# Reading an antibody interface with a GYD domain-containing protein

Target, a GYD domain-containing protein: MGTYMALVDVTDETVQNVQDLATVWGDLTGDIEALGGELIDAYAILGEHDFVVIFEADGRDGAFQTSVSIERYGLDTQTMEIIPVDDLGGLVQDI

Starting antibody Fv: VH: QVQLVQSGAEVKKPGASVKVSCKASGYTSFFTKIHWVRQAPGQGLEWMGYIIISSGITRYNEKFKGKATMTSDTSASTAYMELSSLRSDDTAVYYCARRVSVFHRGAYWGQGTTVTVSS VL: DIVMTQSPSTLSASVGDRVTITCKASQSIDNKLAWYQQKPGKAPKLLISDASTLQSGVPSRFSGSGSGTEFTLTISSLQPDDFATYFCQQSRPYPWTFGQGTKLEIK

Predicted starting complex, target first:
């Protein structure tokens, strides 16, 4: 299991109201759990992207499956694995 | 900071119903799950399911479908669990619990609500 | 459902002892195992998440190890405050399942 962050953009012009998005987030909770993962949190953000989504998935394959599942709702994703900064002490010596 | 405060102890007769509350205070997110876990006297812990307070989305352990109904009141930041058709083997302490976000790795538990079912 | 089996069910020990409690999962759960401490009349307290991650405010004498199907909680030097019941819990997949508990008693 790994922890992932997806930067999310709405690409489907028909997905424009808050209620459509609330339905999407609800459906995603179940979809991600069906893949063996968990939707941890999501935030609306300012700047270049529309949302950030934090989720757990079963390694690279699980993260890929999850990103594809999100994208089927008219969303684009840029997905990356994240770890707590406190875990970096043994891994990355130049931080 | 984050606290889960549950309603008080209940004594019920078989066949009655009971509704337990869990008020979440402190920082919560739109996707925060409130889990329900029971502990019968002298026994281990059993997960009953979760509710997302903000949306009312639920997931039930199959064992408790038809017994438990979870609801929420978003404006009060409160989760509820109703147990129907109570039997003596529903006697337990019922906890609500919350998992912290990815950067606050932890869990917060309510103090528990004792439900006693006796004739 | 994933069955979590703890051993031993009861453990008697003295202050200063090193104790270990084991937990077995019926199938691989990767590292998705938590350890809880519970004292009588109190809610469970999270000690360790993700098999080995010590929670804030938990003494460093507690440690966890393992992955896949076998997991261990270790208390390196037992203190009076550590006499309690300990549970393991798997958190993925749903439903959550718990070990039956290990009661740690003073000798």
């Amino acid at each position: 299991m790994g922890t992932y962050m997806a930067l999310v953009d709405v690409t489907d012009e028909t997905v424009q109201n808050v209620q459509d998005l609330a339905t999407v987030w609800g459906d995603l909770t179940g979809d991600i759990e069906a893949l063996g993962g968990e939707l941890i949190d999501a935030y609306a953000i300012l700047g270049e992207h529309d949302f950030v989504v934090i989720f757990e998935a079963d390694g690279r394959d699980g993260a890929f499956q999850t990103s594809v599942s999100i994208e089927r709702y008219g969303l684009d994703t840029q997905t990356m694995e994240i770890i707590p900064v406190d875990d970096l002490g043994g891994l990355v010596q130049d931080i | 900071q984050v606290q889960l405060v549950q309603s008080g102890a209940e004594v019920k007769k078989p066949g009655a119903s009971v509704k337990v509350s869990c008020k979440a205070s402190g920082y919560t997110s739109f996707f925060t799950k409130i889990h329900w876990v029971r502990q019968a006297p002298g026994q281990g812990l059993e997960w009953m399911g979760y509710i997302i307070i903000s949306s009312g989305i639920t997931r039930y352990n199959e064992k408790f479908k038809g017994k438990a109904t979870m609801t929420s009141d978003t404006s009060a930041s409160t989760a509820y669990m109703e147990l129907s058709s109570l039997r003596s083997d529903d006697t337990a302490v019922y906890y609500c619990a919350r998992r912290v976000s990815v950067f606050h790795r932890g869990a917060y538990w309510g103090q528990g609500t004792t439900v006693t079912v006796s004739s | 459902d994933i069955v979590m089996t703890q051993s031993p069910s009861t453990l008697s020990a003295s202050v200063g002892d090193r104790v270990t409690i084991t937990c077995k999962a019926s199938q691989s759960i990767d590292n998705k195992l938590a350890w809880y401490q519970q004292k009588p009349g109190k809610a469970p307290k999270l000690l360790i998440s993700d098999a080995s991650t010590l929670q804030s405010g938990v003494p460093s004498r507690f440690s966890g190890s393992g992955s896949g199907t076998e997991f261990t909680l270790t208390i390196s030097s037992l203190q009076p405050d550590d006499f309690a019941t300990y549970f393991c819990q798997q958190s993925r997949p749903y439903p959550w399942t718990f070990g039956q508990g290990t009661k740690l008693e003073i000798k």

The site on the target includes a helix bearing Trp25, Gly26, Thr29 and Glu33, and a strand running from Glu38 to Tyr43. Nearby lie Met1, Thr3, Glu56, Asp58 and the loop from Ile82 to Pro84, so the surface mixes acidic and hydrophobic side chains.

Antibody residues are marked heavy or light and numbered sequentially along each chain; all other residues are the target's. Each variant is made from, and compared with, the best design so far, called the baseline. All structures and binding effects here are computed estimates that experiments would have to confirm.

## The loops facing the acidic patch

How does the variant with heavy p.Tyr50Phe and light p.Arg92Ser compare with the baseline in predicted affinity?

Result: It falls short. In the baseline, heavy Tyr50 in CDR-H2 hydrogen-bonds to Glu33, while light Arg92 in CDR-L3 forms salt bridges with Glu38 and Glu56. The mutations remove the hydroxyl and the charge. The variant cannot be placed reliably on the target, and neither loss can be blamed alone.

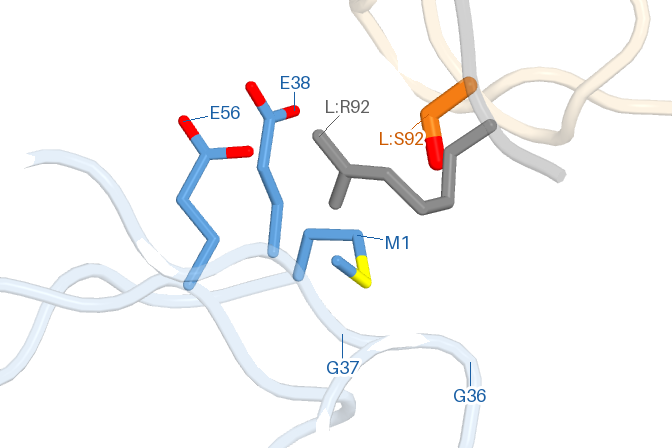
Light p.Arg92Ser near target Met1, Glu38 and Glu56, with the old side chain gray, the new one orange and target residues blue. The close-ups each come from a single predicted structure, whose polar contacts are dashed; the text counts only contacts that most of the models share.

Is heavy p.Arg59Lys expected to weaken or strengthen the association?

Result: Neither, and the baseline stays. Heavy Arg59 in CDR-H2 forms a salt bridge with Glu33, and lysine preserves it. Either long, positively charged side chain appears to serve.

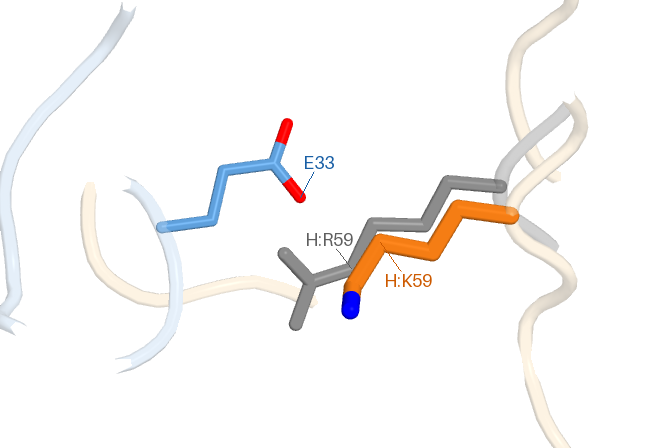
Heavy p.Arg59Lys beside target Glu33.

Does heavy p.Arg59Pro favour or disfavour predicted binding?

Result: It disfavours it. Proline has no charge to continue the salt bridge with Glu33, and its ring restricts the backbone. Either could matter, but no dependable complex emerges to show which.

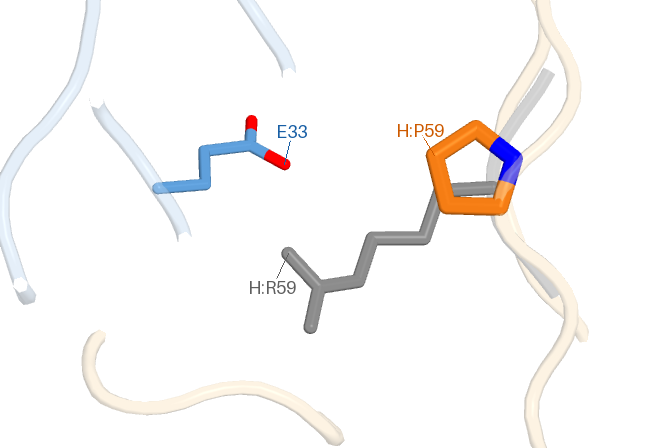
Heavy p.Arg59Pro beside target Glu33.

Should the variant with heavy p.Arg59Lys and heavy p.Arg105Tyr bind worse than the baseline?

Result: No, it is predicted to bind about the same, and it is not kept. Heavy Lys59 still pairs with Glu33. In CDR-H3, heavy Arg105 only grazes Thr3 and Pro84, whereas tyrosine rests against Glu56 and hydrogen-bonds to it. Among other shifts, light Lys32 loses its salt bridge with Glu56, so gains and losses may cancel.

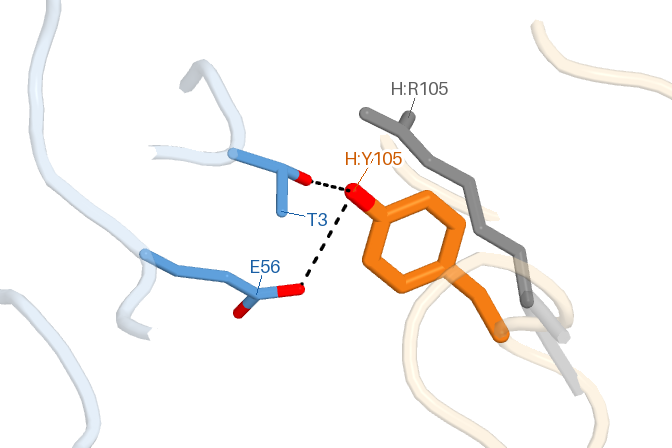
Heavy p.Arg105Tyr near target Thr3 and Glu56, with the old binder laid onto the new pose.

## Aromatic and charged contacts across the site

Would the heavy p.Phe103Ile variant be preferred over the baseline for engaging the target?

Result: No, the baseline is predicted to bind better. Heavy Phe103 in CDR-H3 lies against Ile82. Isoleucine is also hydrophobic, but its smaller, branched shape may cover this loop less well than a flat ring. Its own placement is uncertain.

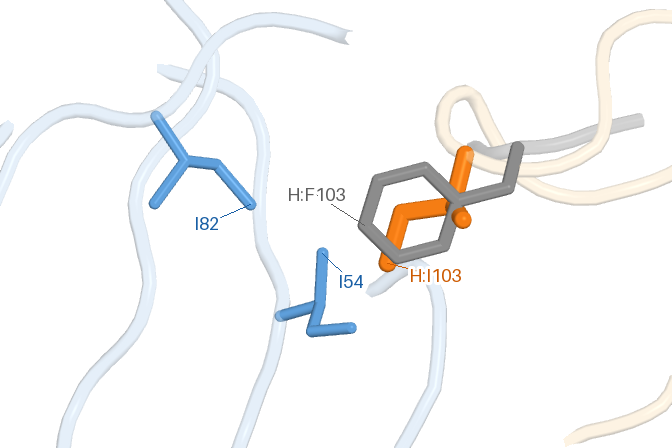
Heavy p.Phe103Ile near target Ile54 and Ile82.

How does the variant with heavy p.Lys33Arg and heavy p.Gly106Leu compare with the baseline in computed affinity?

Result: It falls short. Heavy Lys33 in CDR-H1 forms salt bridges with Glu33 and Glu38, while heavy Gly106 has no lasting target contact. Arginine keeps the charge in a different shape, and leucine could crowd or reshape CDR-H3. The bound arrangement is unresolved, and the two effects cannot be separated here.

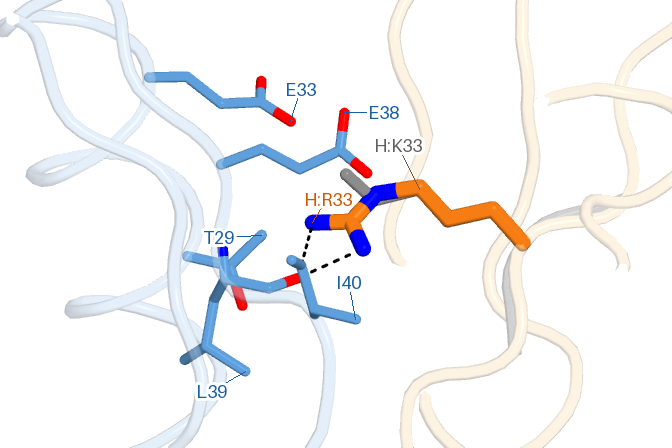
Heavy p.Lys33Arg near target Glu33, Glu38 and Leu39.

Does light p.Tyr94Asn weaken or strengthen the modelled association?

Result: It weakens it. Light Tyr94 in CDR-L3 leans on Glu33. The shorter asparagine probably cannot supply the same broad surface, although there is no trustworthy structure to confirm this.

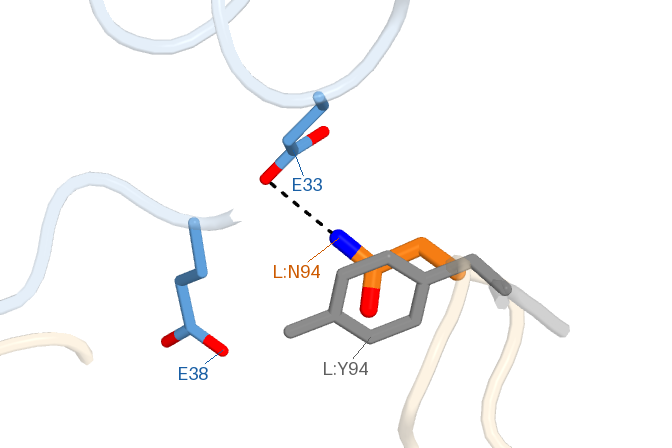
Light p.Tyr94Asn near target Glu33 and Glu38.

Do heavy p.Phe31Tyr and heavy p.Arg99Leu together favour or disfavour binding?

Result: They are predicted to disfavour it. Heavy Phe31 in CDR-H1 nestles among Trp25, Leu39, Asp41 and Ala42, where an added hydroxyl might be hard to bury. Heavy Arg99 in CDR-H3 forms salt bridges with Glu38 and Glu56, which leucine cannot make. The new contacts are undetermined, and either mutation could contribute.

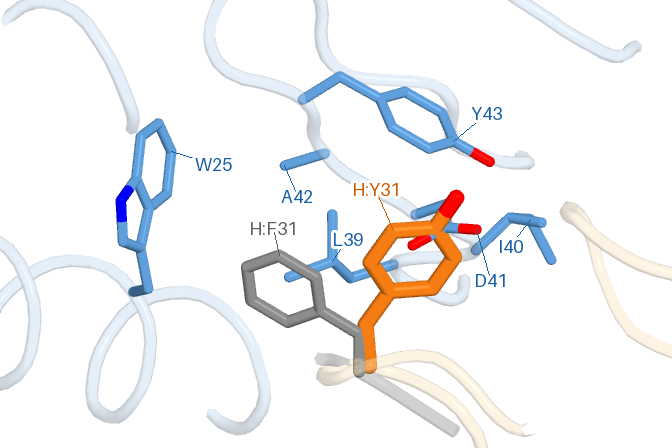
Heavy p.Phe31Tyr near target Trp25, Leu39, Asp41 and Ala42, with the variant laid onto the earlier design's pose.

Should the heavy p.Arg59His variant bind worse than the baseline?

Result: Yes, it is expected to bind worse. Histidine is shorter than arginine or lysine and mostly uncharged at neutral pH, making it a poorer partner for Glu33. Its geometry is unclear, but the series suggests that heavy position 59 needs positive charge with enough reach.

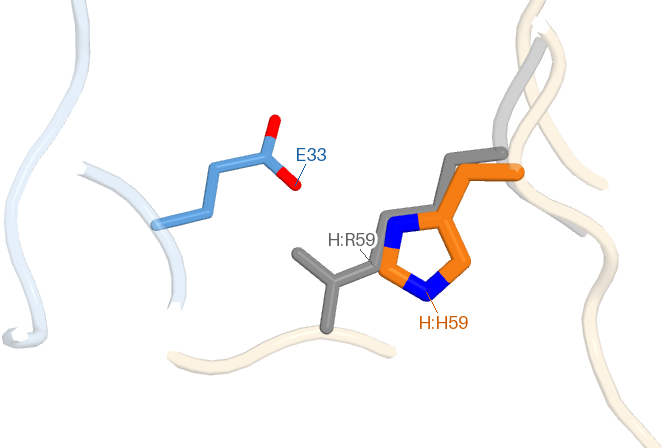
Heavy p.Arg59His beside target Glu33.

Would the variant with heavy p.Phe31Arg and heavy p.Ile52Tyr be preferred over the baseline?

Result: No, the baseline has the better predicted binding. Arginine brings a charge to the largely nonpolar spot by Trp25 and Leu39. Tyrosine adds bulk in CDR-H2, where heavy Ile52 just brushes Thr29. Either might disturb the fit, and the modelling settles on no clear complex.

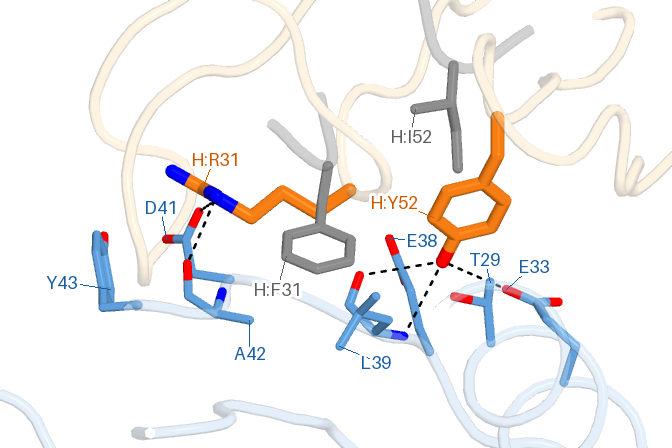
Heavy p.Phe31Arg and heavy p.Ile52Tyr near target Thr29, Glu33, Leu39 and Asp41.

## Around target Met1, Glu38 and Glu56

How does the light p.Lys32Asp variant compare with the baseline in predicted affinity?

Result: It outperforms it by a wide margin and becomes the baseline. Light Lys32 in CDR-L1 lies against Met1 and pairs with Glu56, whereas aspartate hardly reaches Met1. Elsewhere, heavy Arg105 gains a salt bridge with Glu38 as light Arg92 loses its own. Heavy Phe30 now meets Trp25, and heavy Phe31 meets Ile40.

The local contacts do not explain the gain. One possibility is that an acid among the antibody's many basic residues lets the loops settle more favourably.

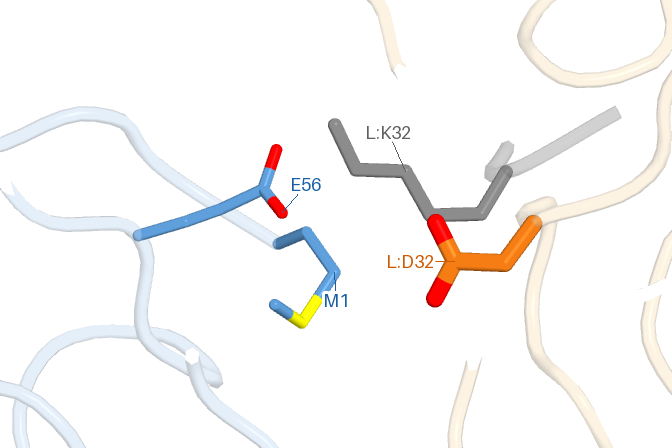
Light p.Lys32Asp near target Met1 and Glu56.

Does heavy p.Arg99Tyr weaken or strengthen the computed association?

Result: It weakens it greatly. Heavy Arg99 pairs with Glu38 and Glu56 while resting on Ile40. Tyrosine could offer packing but no positive charge, which probably leaves these acids poorly compensated. No convincing bound position is found.

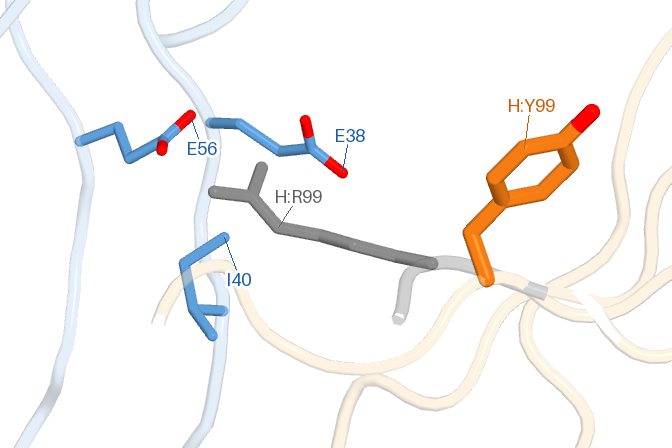
Heavy p.Arg99Tyr near target Glu38, Ile40 and Glu56.

Does light p.Arg92Tyr favour or disfavour predicted binding?

Result: It disfavours it. Tyrosine keeps the arginine's packing against Met1 and Gly36, so the cost may be indirect. Heavy Arg105 loses its salt bridge with Glu38, and new contacts of heavy Phe30 with Ala22 and heavy Val102 with Ile54 apparently fail to compensate.

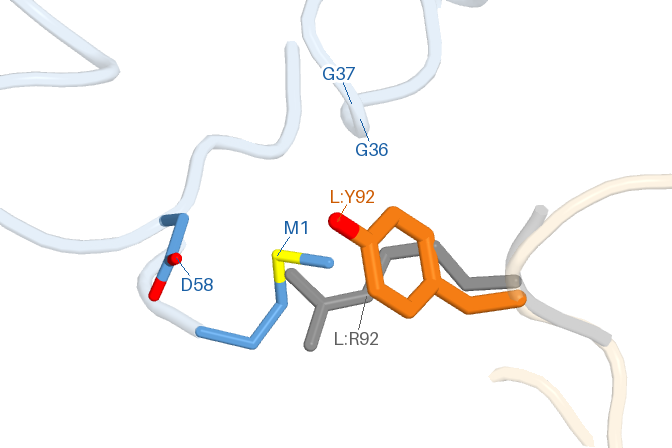
Light p.Arg92Tyr near target Met1, Gly36 and Asp58.

## CDR-H1 and the target strand

Should the heavy p.Ser29Gly variant bind worse than the baseline?

Result: No, it is predicted to bind better, and it becomes the baseline. Heavy Ser29 hydrogen-bonds to Asp41, which glycine scarcely contacts. However, heavy Tyr27 now lies against Asp41, and heavy Phe30 makes a backbone hydrogen bond to it and meets Ala42. Glycine's small size and flexibility may let the loop fit the strand more closely, outweighing the loss of heavy Arg99's salt bridge with Glu38.

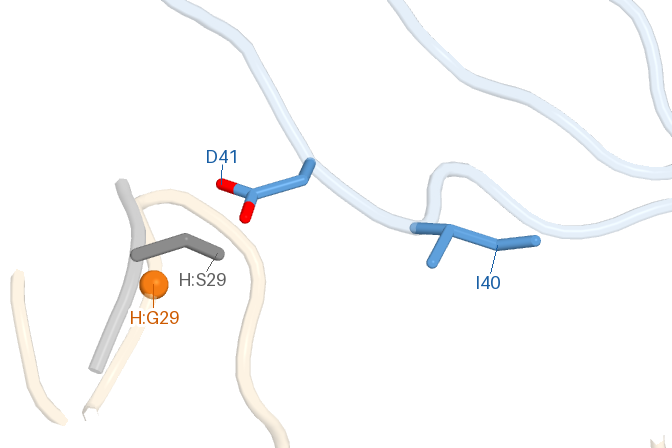
Heavy p.Ser29Gly near target Ile40 and Asp41.

Would the variant with heavy p.Thr28Ile and heavy p.Lys33Arg be preferred over the baseline?

Result: Yes, it is expected to bind better, and both mutations join the baseline. Heavy position 28 has no persistent target contact before or after. Heavy Arg33 keeps the lysine's salt bridge with Glu33, trades the one with Glu38 for packing, and hydrogen-bonds to the Leu39 backbone. Glu38 now pairs with heavy Arg99 instead of heavy Arg105.

Arginine's broad guanidinium group may help span helix and strand. Still, it is never tested alone, and it fares worse alongside heavy p.Gly106Leu in the starting design, so the credit belongs to the pair.

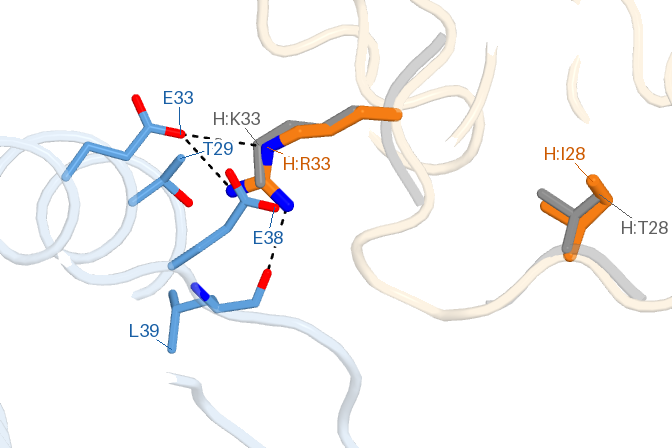
Heavy p.Lys33Arg and heavy p.Thr28Ile with target Thr29, Glu33, Glu38 and Leu39.

## Around target Glu56 and Asp58

How does the light p.Arg92Ser variant compare with the baseline in modelled affinity?

Result: It matches it closely, and the baseline stays. Light Arg92 here contacts Met1 and Gly36 and forms a salt bridge with Asp58. Serine instead hydrogen-bonds to the Gly36 backbone, so the charge seems dispensable. Because the surrounding design has changed, this does not prove that heavy p.Tyr50Phe causes the first variant's decline.

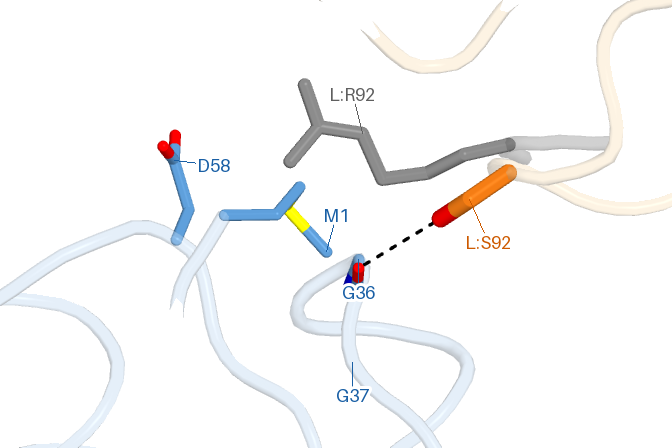
Light p.Arg92Ser near target Met1, Gly36 and Asp58.

Is light p.Asp30Tyr predicted to weaken or strengthen the association?

Result: Neither, and it is not carried forward. Light Asp30 in CDR-L1 sits near the similarly charged Asp58. Tyrosine removes that pairing, lies against Asp58 and hydrogen-bonds to it. The better-looking contacts bring no clear gain, perhaps because water already screens the repulsion.

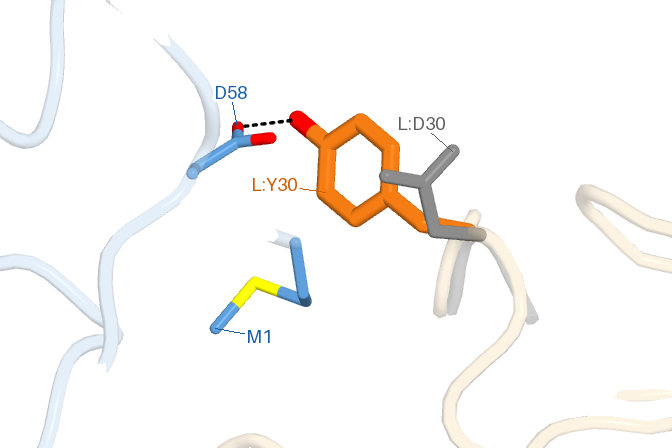
Light p.Asp30Tyr near target Met1 and Asp58.

Does heavy p.Arg99Leu favour or disfavour computed binding?

Result: It strongly disfavours it. Leucine might preserve the arginine's packing against Ile40, but cannot form its salt bridges with Glu38 and Glu56. The variant has no well-defined bound structure. As with tyrosine here, lost charge is the likeliest cause.

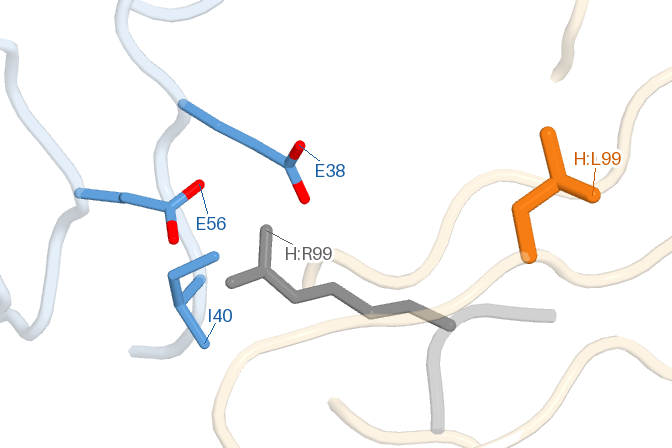
Heavy p.Arg99Leu near target Glu38, Ile40 and Glu56.

## The interface as a whole

The best design carries light p.Lys32Asp with heavy p.Thr28Ile, p.Ser29Gly and p.Lys33Arg. It is predicted to bind far better than the start, and its interface is modelled with confidence.

Its sequence: VH: QVQLVQSGAEVKKPGASVKVSCKASGYIGFFTRIHWVRQAPGQGLEWMGYIIISSGITRYNEKFKGKATMTSDTSASTAYMELSSLRSDDTAVYYCARRVSVFHRGAYWGQGTTVTVSS VL: DIVMTQSPSTLSASVGDRVTITCKASQSIDNDLAWYQQKPGKAPKLLISDASTLQSGVPSRFSGSGSGTEFTLTISSLQPDDFATYFCQQSRPYPWTFGQGTKLEIK

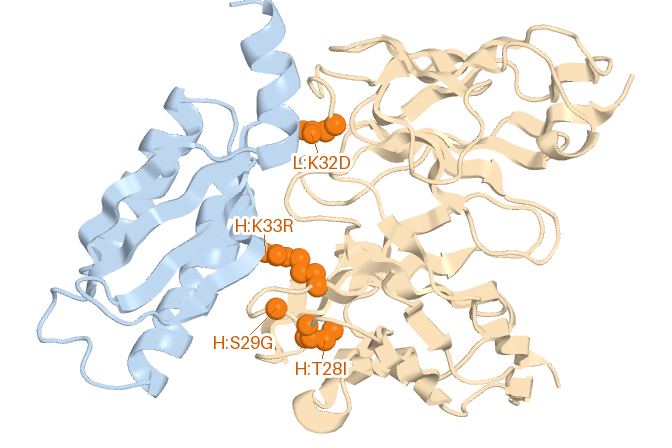
The whole final complex, with the target pale blue, the binder pale orange and side chains that differ from the start as orange spheres.

The predictions favour well-placed positive charge against the target's glutamates. The clearest case is heavy Arg99, facing Glu38 and Glu56. Glu33 is met by arginine or lysine at heavy position 59 and by heavy Arg33, which is favoured together with heavy Ile28.

They also favour keeping aromatic rings around those charges: heavy Phe103 against Ile82 to Pro84, and light Tyr94 against Glu33. Heavy Phe30 and Phe31 by Trp25, and heavy Tyr50 by Glu33, contribute contacts too, though none is tested alone. Glycine is preferred to serine at heavy position 29, and aspartate to lysine at light position 32, apparently through their effects on other residues. Light position 30 accepts aspartate or tyrosine, and light position 92 accepts arginine or serine in the best design.

The predictions argue against leucine or tyrosine at heavy position 99, proline or histidine at heavy position 59, smaller replacements for heavy Phe103 or light Tyr94, and tyrosine at light position 92. They also caution against keeping a positive charge merely because the target is acidic: its value appears to depend on where it sits.